A minibinder against a Bacillales transcriptional regulator

The starting design is a 90-residue minibinder that lays the first two of its three helices across a mostly helical face of its target, a predicted transcriptional regulator of pyridoxine metabolism from Bacillales. All structures and binding effects here are computed, and none has been tested experimentally.

Target sequence: MEIIPKLDDRLNEPLYLQLYAYFKREIELAGLPEQTRLPSIRYLADQLALSKTTVQMAYQQLLAEGYLESRPRSGYFVAKWITRS

Starting design: MPRRLTEEEFEKHLEEAVEEMKKEIKEEKKKAGASGSKEAQKELRKLFKDAQAFLNNFFKAFRKRFRRRKKRFYRRLRRRYRRRLRRALQ

Along the binder's first helix, H13, A17, E20, M21 and E24 meet target L63, Q60, Q56, M57 and T53, respectively. On the second, F54 rests against target Y16, M57 and Q60, N57 hydrogen-bonds to target Y16, and F58 covers target Q60 and A64. In the binder's N-terminal loop, P2 touches target G66 and W81. Each design below makes substitutions in the running best, initially this binder.

Swap in P2A+K49R and the design ends up a stronger predicted binder, becoming the running best. A2 touches target K80 in place of G66 and W81, and binder M1 leaves target R84. Position 49 has no lasting contact either way, so freeing the loop from proline may be what helps, though neither substitution is tested alone.

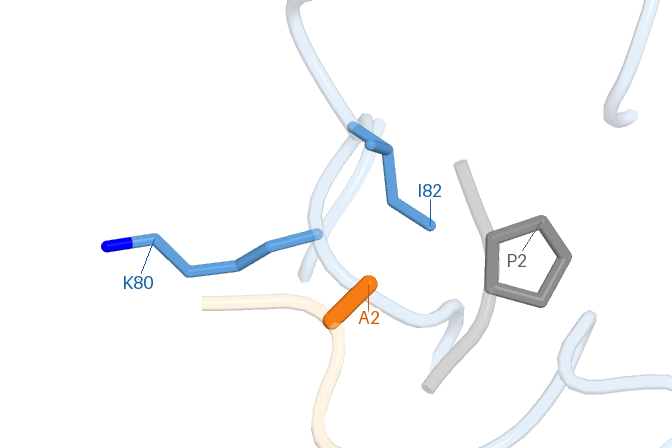
P2A near target K80 and I82, with the old binder laid onto the new pose, the old side chain gray, the new one orange and target residues blue. These views use one predicted model apiece and draw its polar contacts as dashes; the discussion ignores those that don't recur across predictions.

F10M+A61E is likely, relative to the running best, highly detrimental to binding. M10 keeps the phenylalanine's contact with target A64. Position 61, however, trades a small side chain against target A64 for a carboxylate beside target E65, and the backbones of binder N57 and F58 lose their hydrogen bonds to target Q61. Charge repulsion plausibly unsettles the second helix.

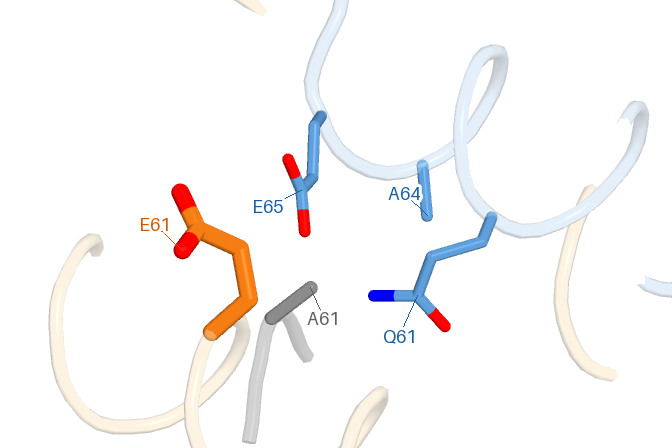
A61E beside target Q61, A64 and E65.

The binder with E24N+F58N+A61N is expected to bind far less avidly than the running best. Beforehand, E24 hydrogen-bonds to target T53, while F58 and A61 cover target A64. Afterward, the complex cannot be modeled reliably. Asparagine may be too short for the first role and too polar for the second.

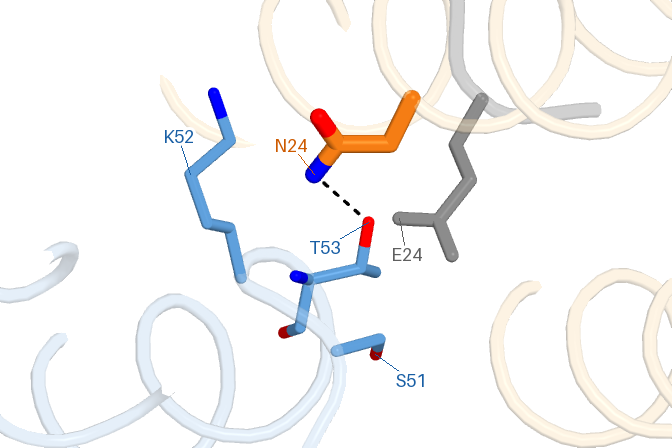
E24N with target S51, K52 and T53.

Here is the call for R4L+A53I+L89V: predicted binding is up, and all three carry forward. Positions 4 and 89, in the loop and third helix, make no consistent contact. A53 offers target Y16 only a backbone hydrogen bond, whereas I53 packs against it, making added hydrophobic contact the likeliest explanation. Binder A2 and E20 also gain packing against target G66 and T53, respectively, while binder F10 leaves target A64.

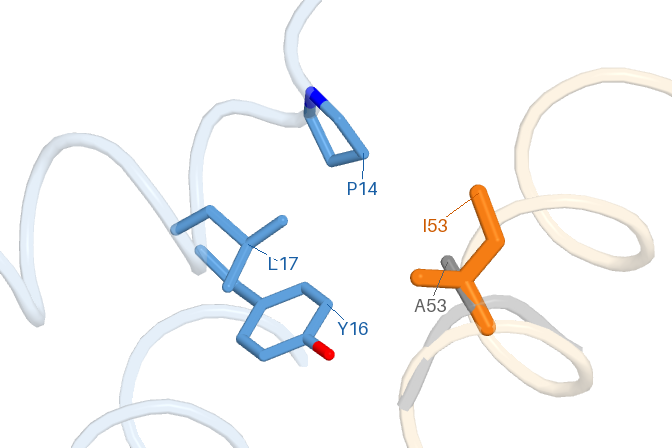
A53I beside target P14, Y16 and L17.

When introduced into this binder, E20N+N57S is predicted to impair binding severely. N20 hydrogen-bonds to target Q56 but gives up the glutamate's contacts with target T53. S57 keeps the backbone bond to target Q61 but loses the bond to target Y16, probably because serine is too short. Either loss could matter.

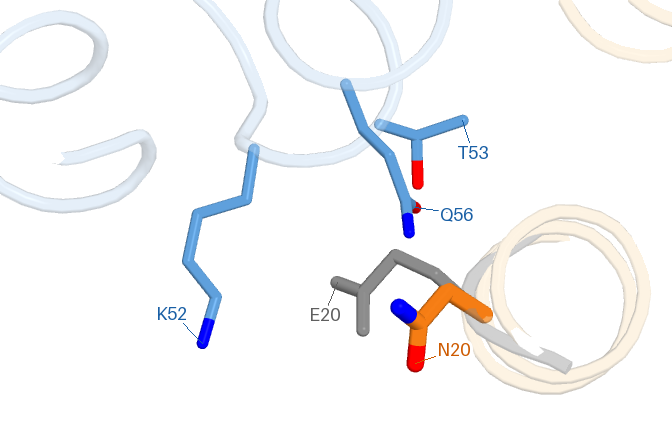
E20N with target K52, T53 and Q56.

Swap in E20H+F54Q and the modeled binder ends up much weaker. It has no dependable placement, so its new contacts are unknown. Removing the ring that spans target Y16, M57 and Q60 is a plausible cause, although the glutamate facing target T53 and Q56 goes too.

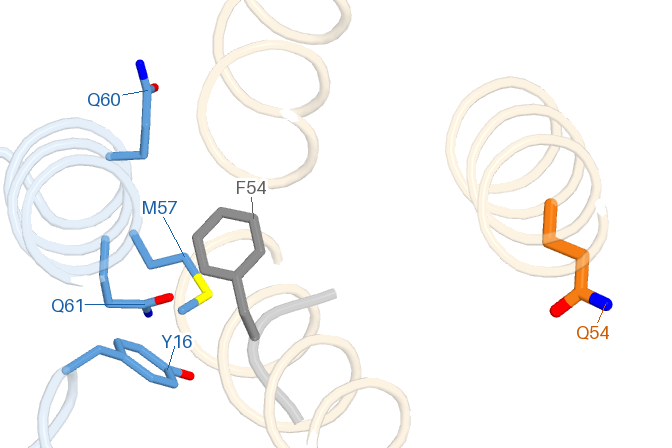
F54Q, laid onto the earlier design's pose, among target Y16, M57, Q60 and Q61.

A17R+D50M is predicted to be very harmful to binding relative to the running best. A17 only grazes target Q56 and Q60, and D50 lies against target P14. With both replaced, the binding geometry is uncertain. A long, charged arginine may be hard to fit where alanine sat.

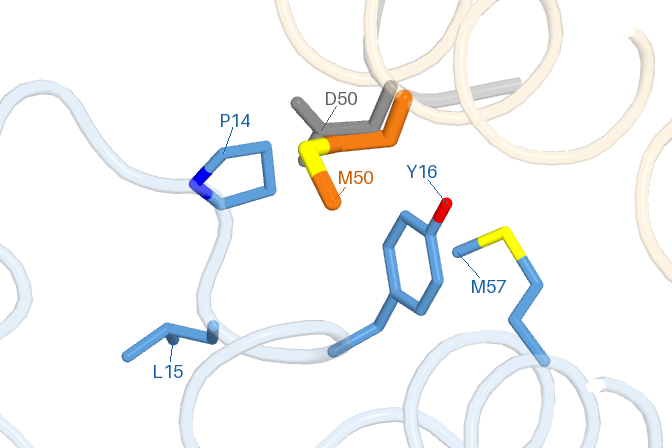
D50M, laid onto the earlier design's pose, near target P14, L15, Y16 and M57.

The binder with A17Y+M21R should, by prediction, bind far less avidly than the running best. Again no trustworthy arrangement emerges. Arginine puts a charge where M21 packs against target T53 and M57, and tyrosine adds a bulky ring one turn away. Either could keep the first helix from seating.

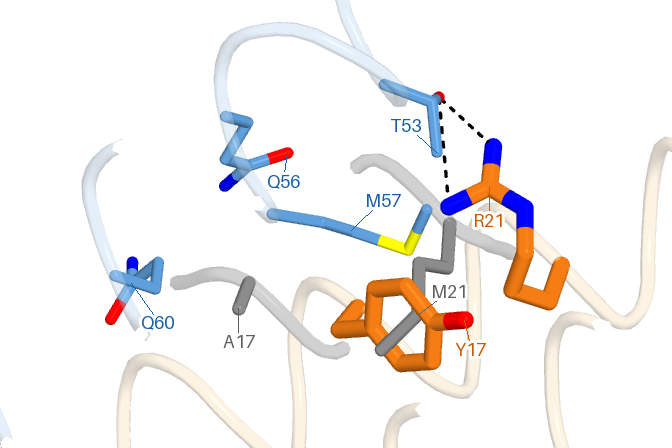
A17Y+M21R with target T53, Q56, M57 and Q60.

The call for E20T+I53V+R65V is that computed binding is sharply down. T20 retains target Q56 but loses T53, V53 still touches target Y16, and position 65 has no stable partner before or after. Binder E24 and L47 even gain contacts with target T53, so the contacts do not readily explain the size of the drop.

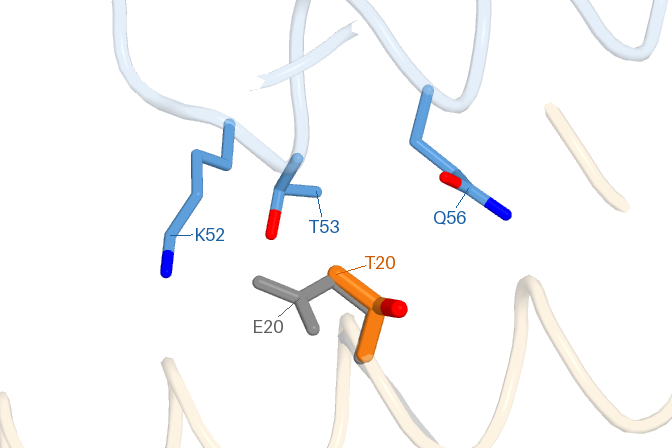
E20T beside target K52, T53 and Q56.

Introduced into this binder, D50E+F58Q greatly impairs modeled binding. E50 stays against target P14. Q58 hydrogen-bonds to target Q60 and Q61 but no longer covers A64, and binder I53 comes away from target Y16. The polar bonds appear to be poor compensation for the lost hydrophobic packing.

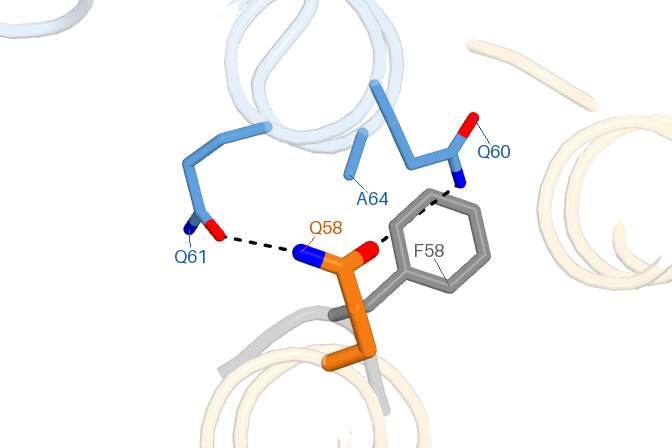
F58Q with target Q60, Q61 and A64.

Swap in A17I+I53E and the binder is expected to end up weaker. I17 packs against target Q56 and M57, filling space that alanine leaves open, but E53 shifts from target Y16 to P14. Losing the nonpolar partner for that tyrosine may outweigh anything gained on the first helix.

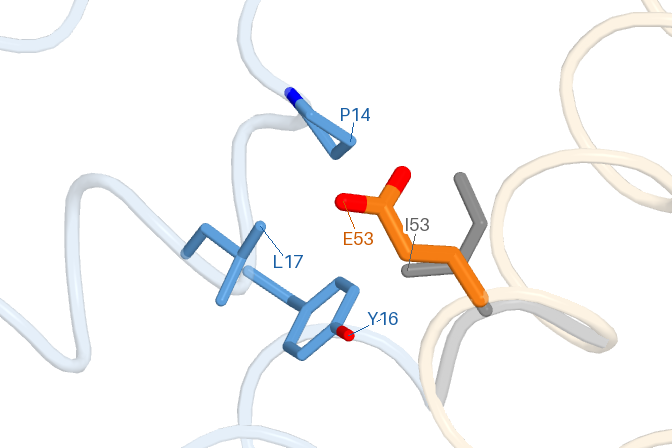
I53E near target P14, Y16 and L17.

A2K+H13E is likely detrimental to binding compared with the running best. K2 adds target Y67 and W81 to the existing G66 contact, hydrogen-bonding to Y67. E13 bonds to target Q60 but loses the histidine's contact with target L63, and binder M21 leaves target M57. Extra loop contacts apparently do not offset poorer helix packing.

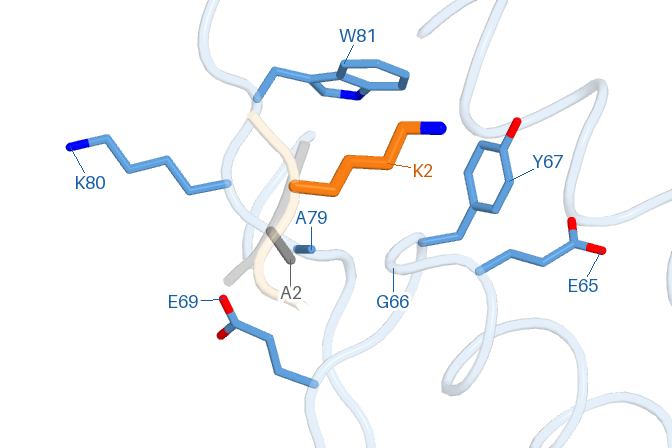
A2K with nearby target residues including G66, Y67 and W81.

The binder with A2L+A17V+R65F is predicted to bind less avidly than the running best. L2 reaches target W81 as well as G66, V17 settles against target Q56, M57 and Q60, and F65, like the arginine, finds no regular partner. Contacts are gained, so they leave the decline unexplained.

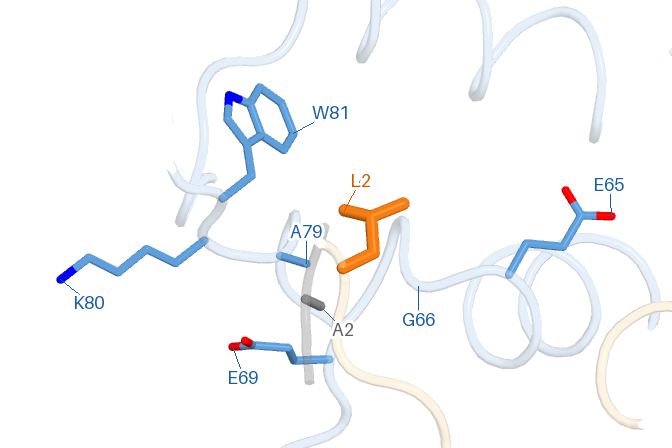
A2L with nearby target residues including G66, K80 and W81.

Here is the call for M21F+N57H: predicted binding is far down. F21 touches target T53 and M57, as methionine does. H57 keeps the backbone bond to target Q61 but exchanges the hydrogen bond to target Y16 for packing against target L17. Together with N57S, this suggests that the asparagine's bond matters, though neither design isolates it.

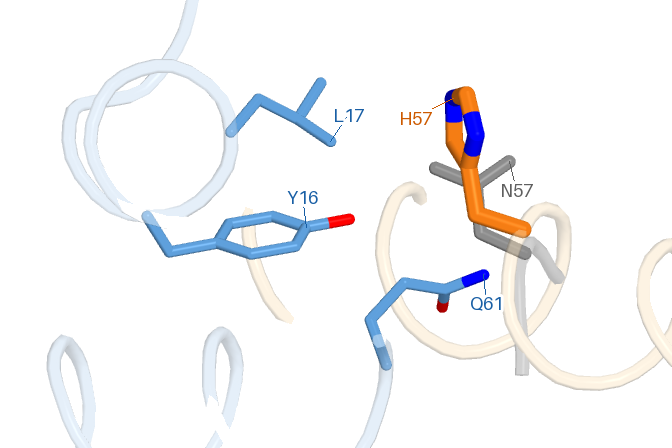
N57H beside target Y16, L17 and Q61.

When introduced into this binder, R3W+E24G+F58R is expected to weaken binding greatly. W3 makes new loop contacts with target G66 and W81, but G24 loses the hydrogen bond to target T53, and glycine tends to destabilize helices. R58 forms a salt bridge with target E65 while abandoning target Q60 and A64. The additions seem unable to make up for losses on both helices.

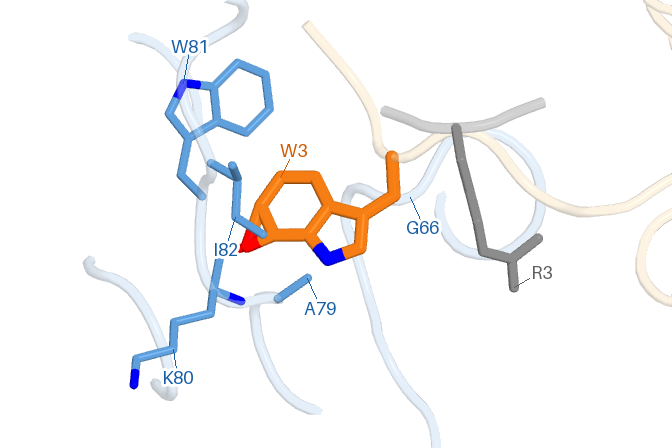
R3W near target G66, K80 and W81, with the old binder laid onto the new pose.

Swap in E16Y+D50Q+F58Y and the prediction is a much weaker binder. The tyrosine at binder position 16 packs against target Q56, and Y58 preserves the phenylalanine's contacts. Q50 extends beyond target P14 to M57 and Y16, bonding to the latter's backbone. Meanwhile, target Y16 loses its packing with binder I53 and its hydrogen bond to the backbone of binder F54, so the glutamine may disrupt a better arrangement.

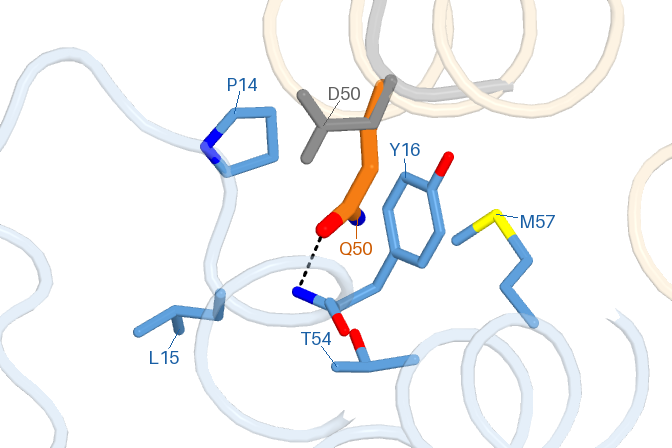
D50Q among target P14, L15, Y16, T54 and M57.

H13Q+A17L is predicted to benefit binding relative to the running best, and both substitutions are kept. Q13 replaces packing against target Q60 and L63 with a hydrogen bond to Q60. L17 reaches target T53, Q56, M57 and Q60, plausibly filling the gap left by alanine, while binder E20 loses its packing. The loop moves too: A2 leaves target G66 for R71 and F77, R3 pairs backbone to backbone with target S70, and L5 rests against that serine. Binder F10 also gains target L63. The credit cannot be divided between the substitutions.

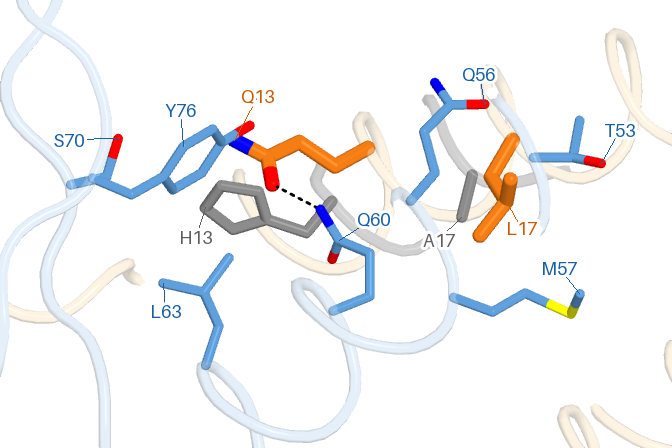
H13Q+A17L with target residues including T53, Q56, M57, Q60 and L63.

The binder with A2L+Q13R is expected to bind far less avidly than the running best. L2 moves from target R71 and F77 to G66 and W81. R13 packs against target Q60 and L63 and switches its hydrogen bond from Q60 to target S70. Binder R3 and L5 lose that serine, and binder F10 loses target L63, suggesting that displacing the loop is costly.

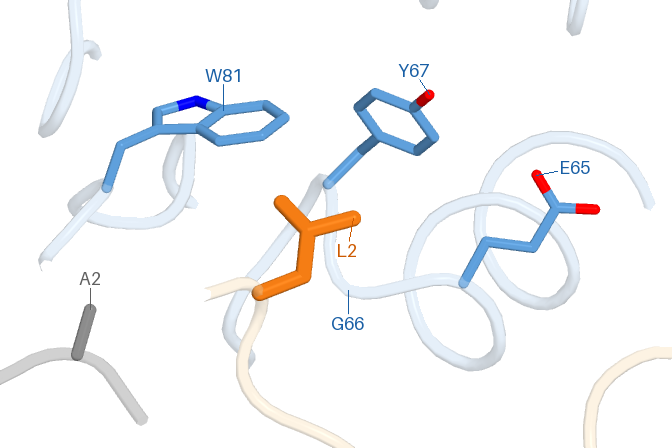
A2L near target E65, G66, Y67 and W81, with the old binder laid onto the new pose.

The best design overall carries P2A+R4L+H13Q+A17L+K49R+A53I+L89V. It is predicted to bind far better than the start, with a confidently modeled interface. In that complex, binder L4 also touches target E69 and W81, R49 bonds to the backbone of target N12, and K46 forms a salt bridge with target D9, although the like-charged binder E43 lies close to that aspartate.

Final design: MARLLTEEEFEKQLEELVEEMKKEIKEEKKKAGASGSKEAQKELRKLFRDAQIFLNNFFKAFRKRFRRRKKRFYRRLRRRYRRRLRRAVQ

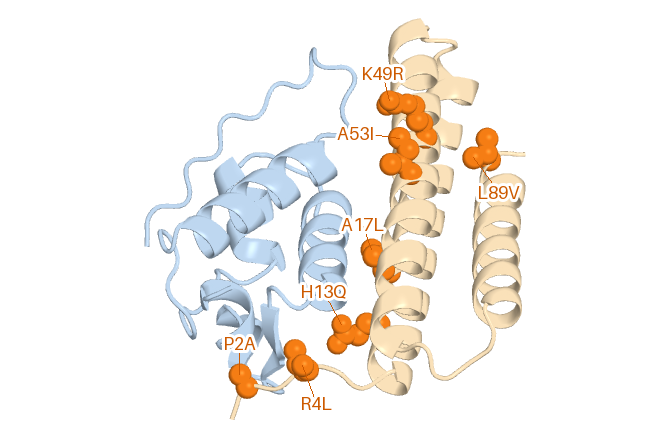
The whole final complex, with the target pale blue, the binder pale orange and side chains that differ from the start as orange spheres.

The predictions favor a binder that covers target Y16, M57 and A64 with nonpolar side chains and places hydrogen bonds around them. Because substitutions always come in groups, each positional preference is an inference. On the binder's second helix, the favored set is phenylalanine at 54 and 58, isoleucine at 53 and asparagine at 57 against target Y16, a short aspartate at 50, and a small alanine at 61. On the first, it is leucine at 17 paired with glutamine at 13, methionine at 21, and glutamate at 24 to reach target T53. Binder E20 is also worth keeping, since every design replacing it fares much worse, even though its packing is absent from the final complex. The loop does best with alanine at 2 and its backbone alongside target S70.

The predictions disfavor an acidic side chain beside target E65, polar replacements for binder F54 and F58, arginine or aromatic rings at binder positions 17 and 21, and large loop residues reaching toward target G66 and W81. A new hydrogen bond or salt bridge is not expected to help if it costs the packing around target Y16 or A64.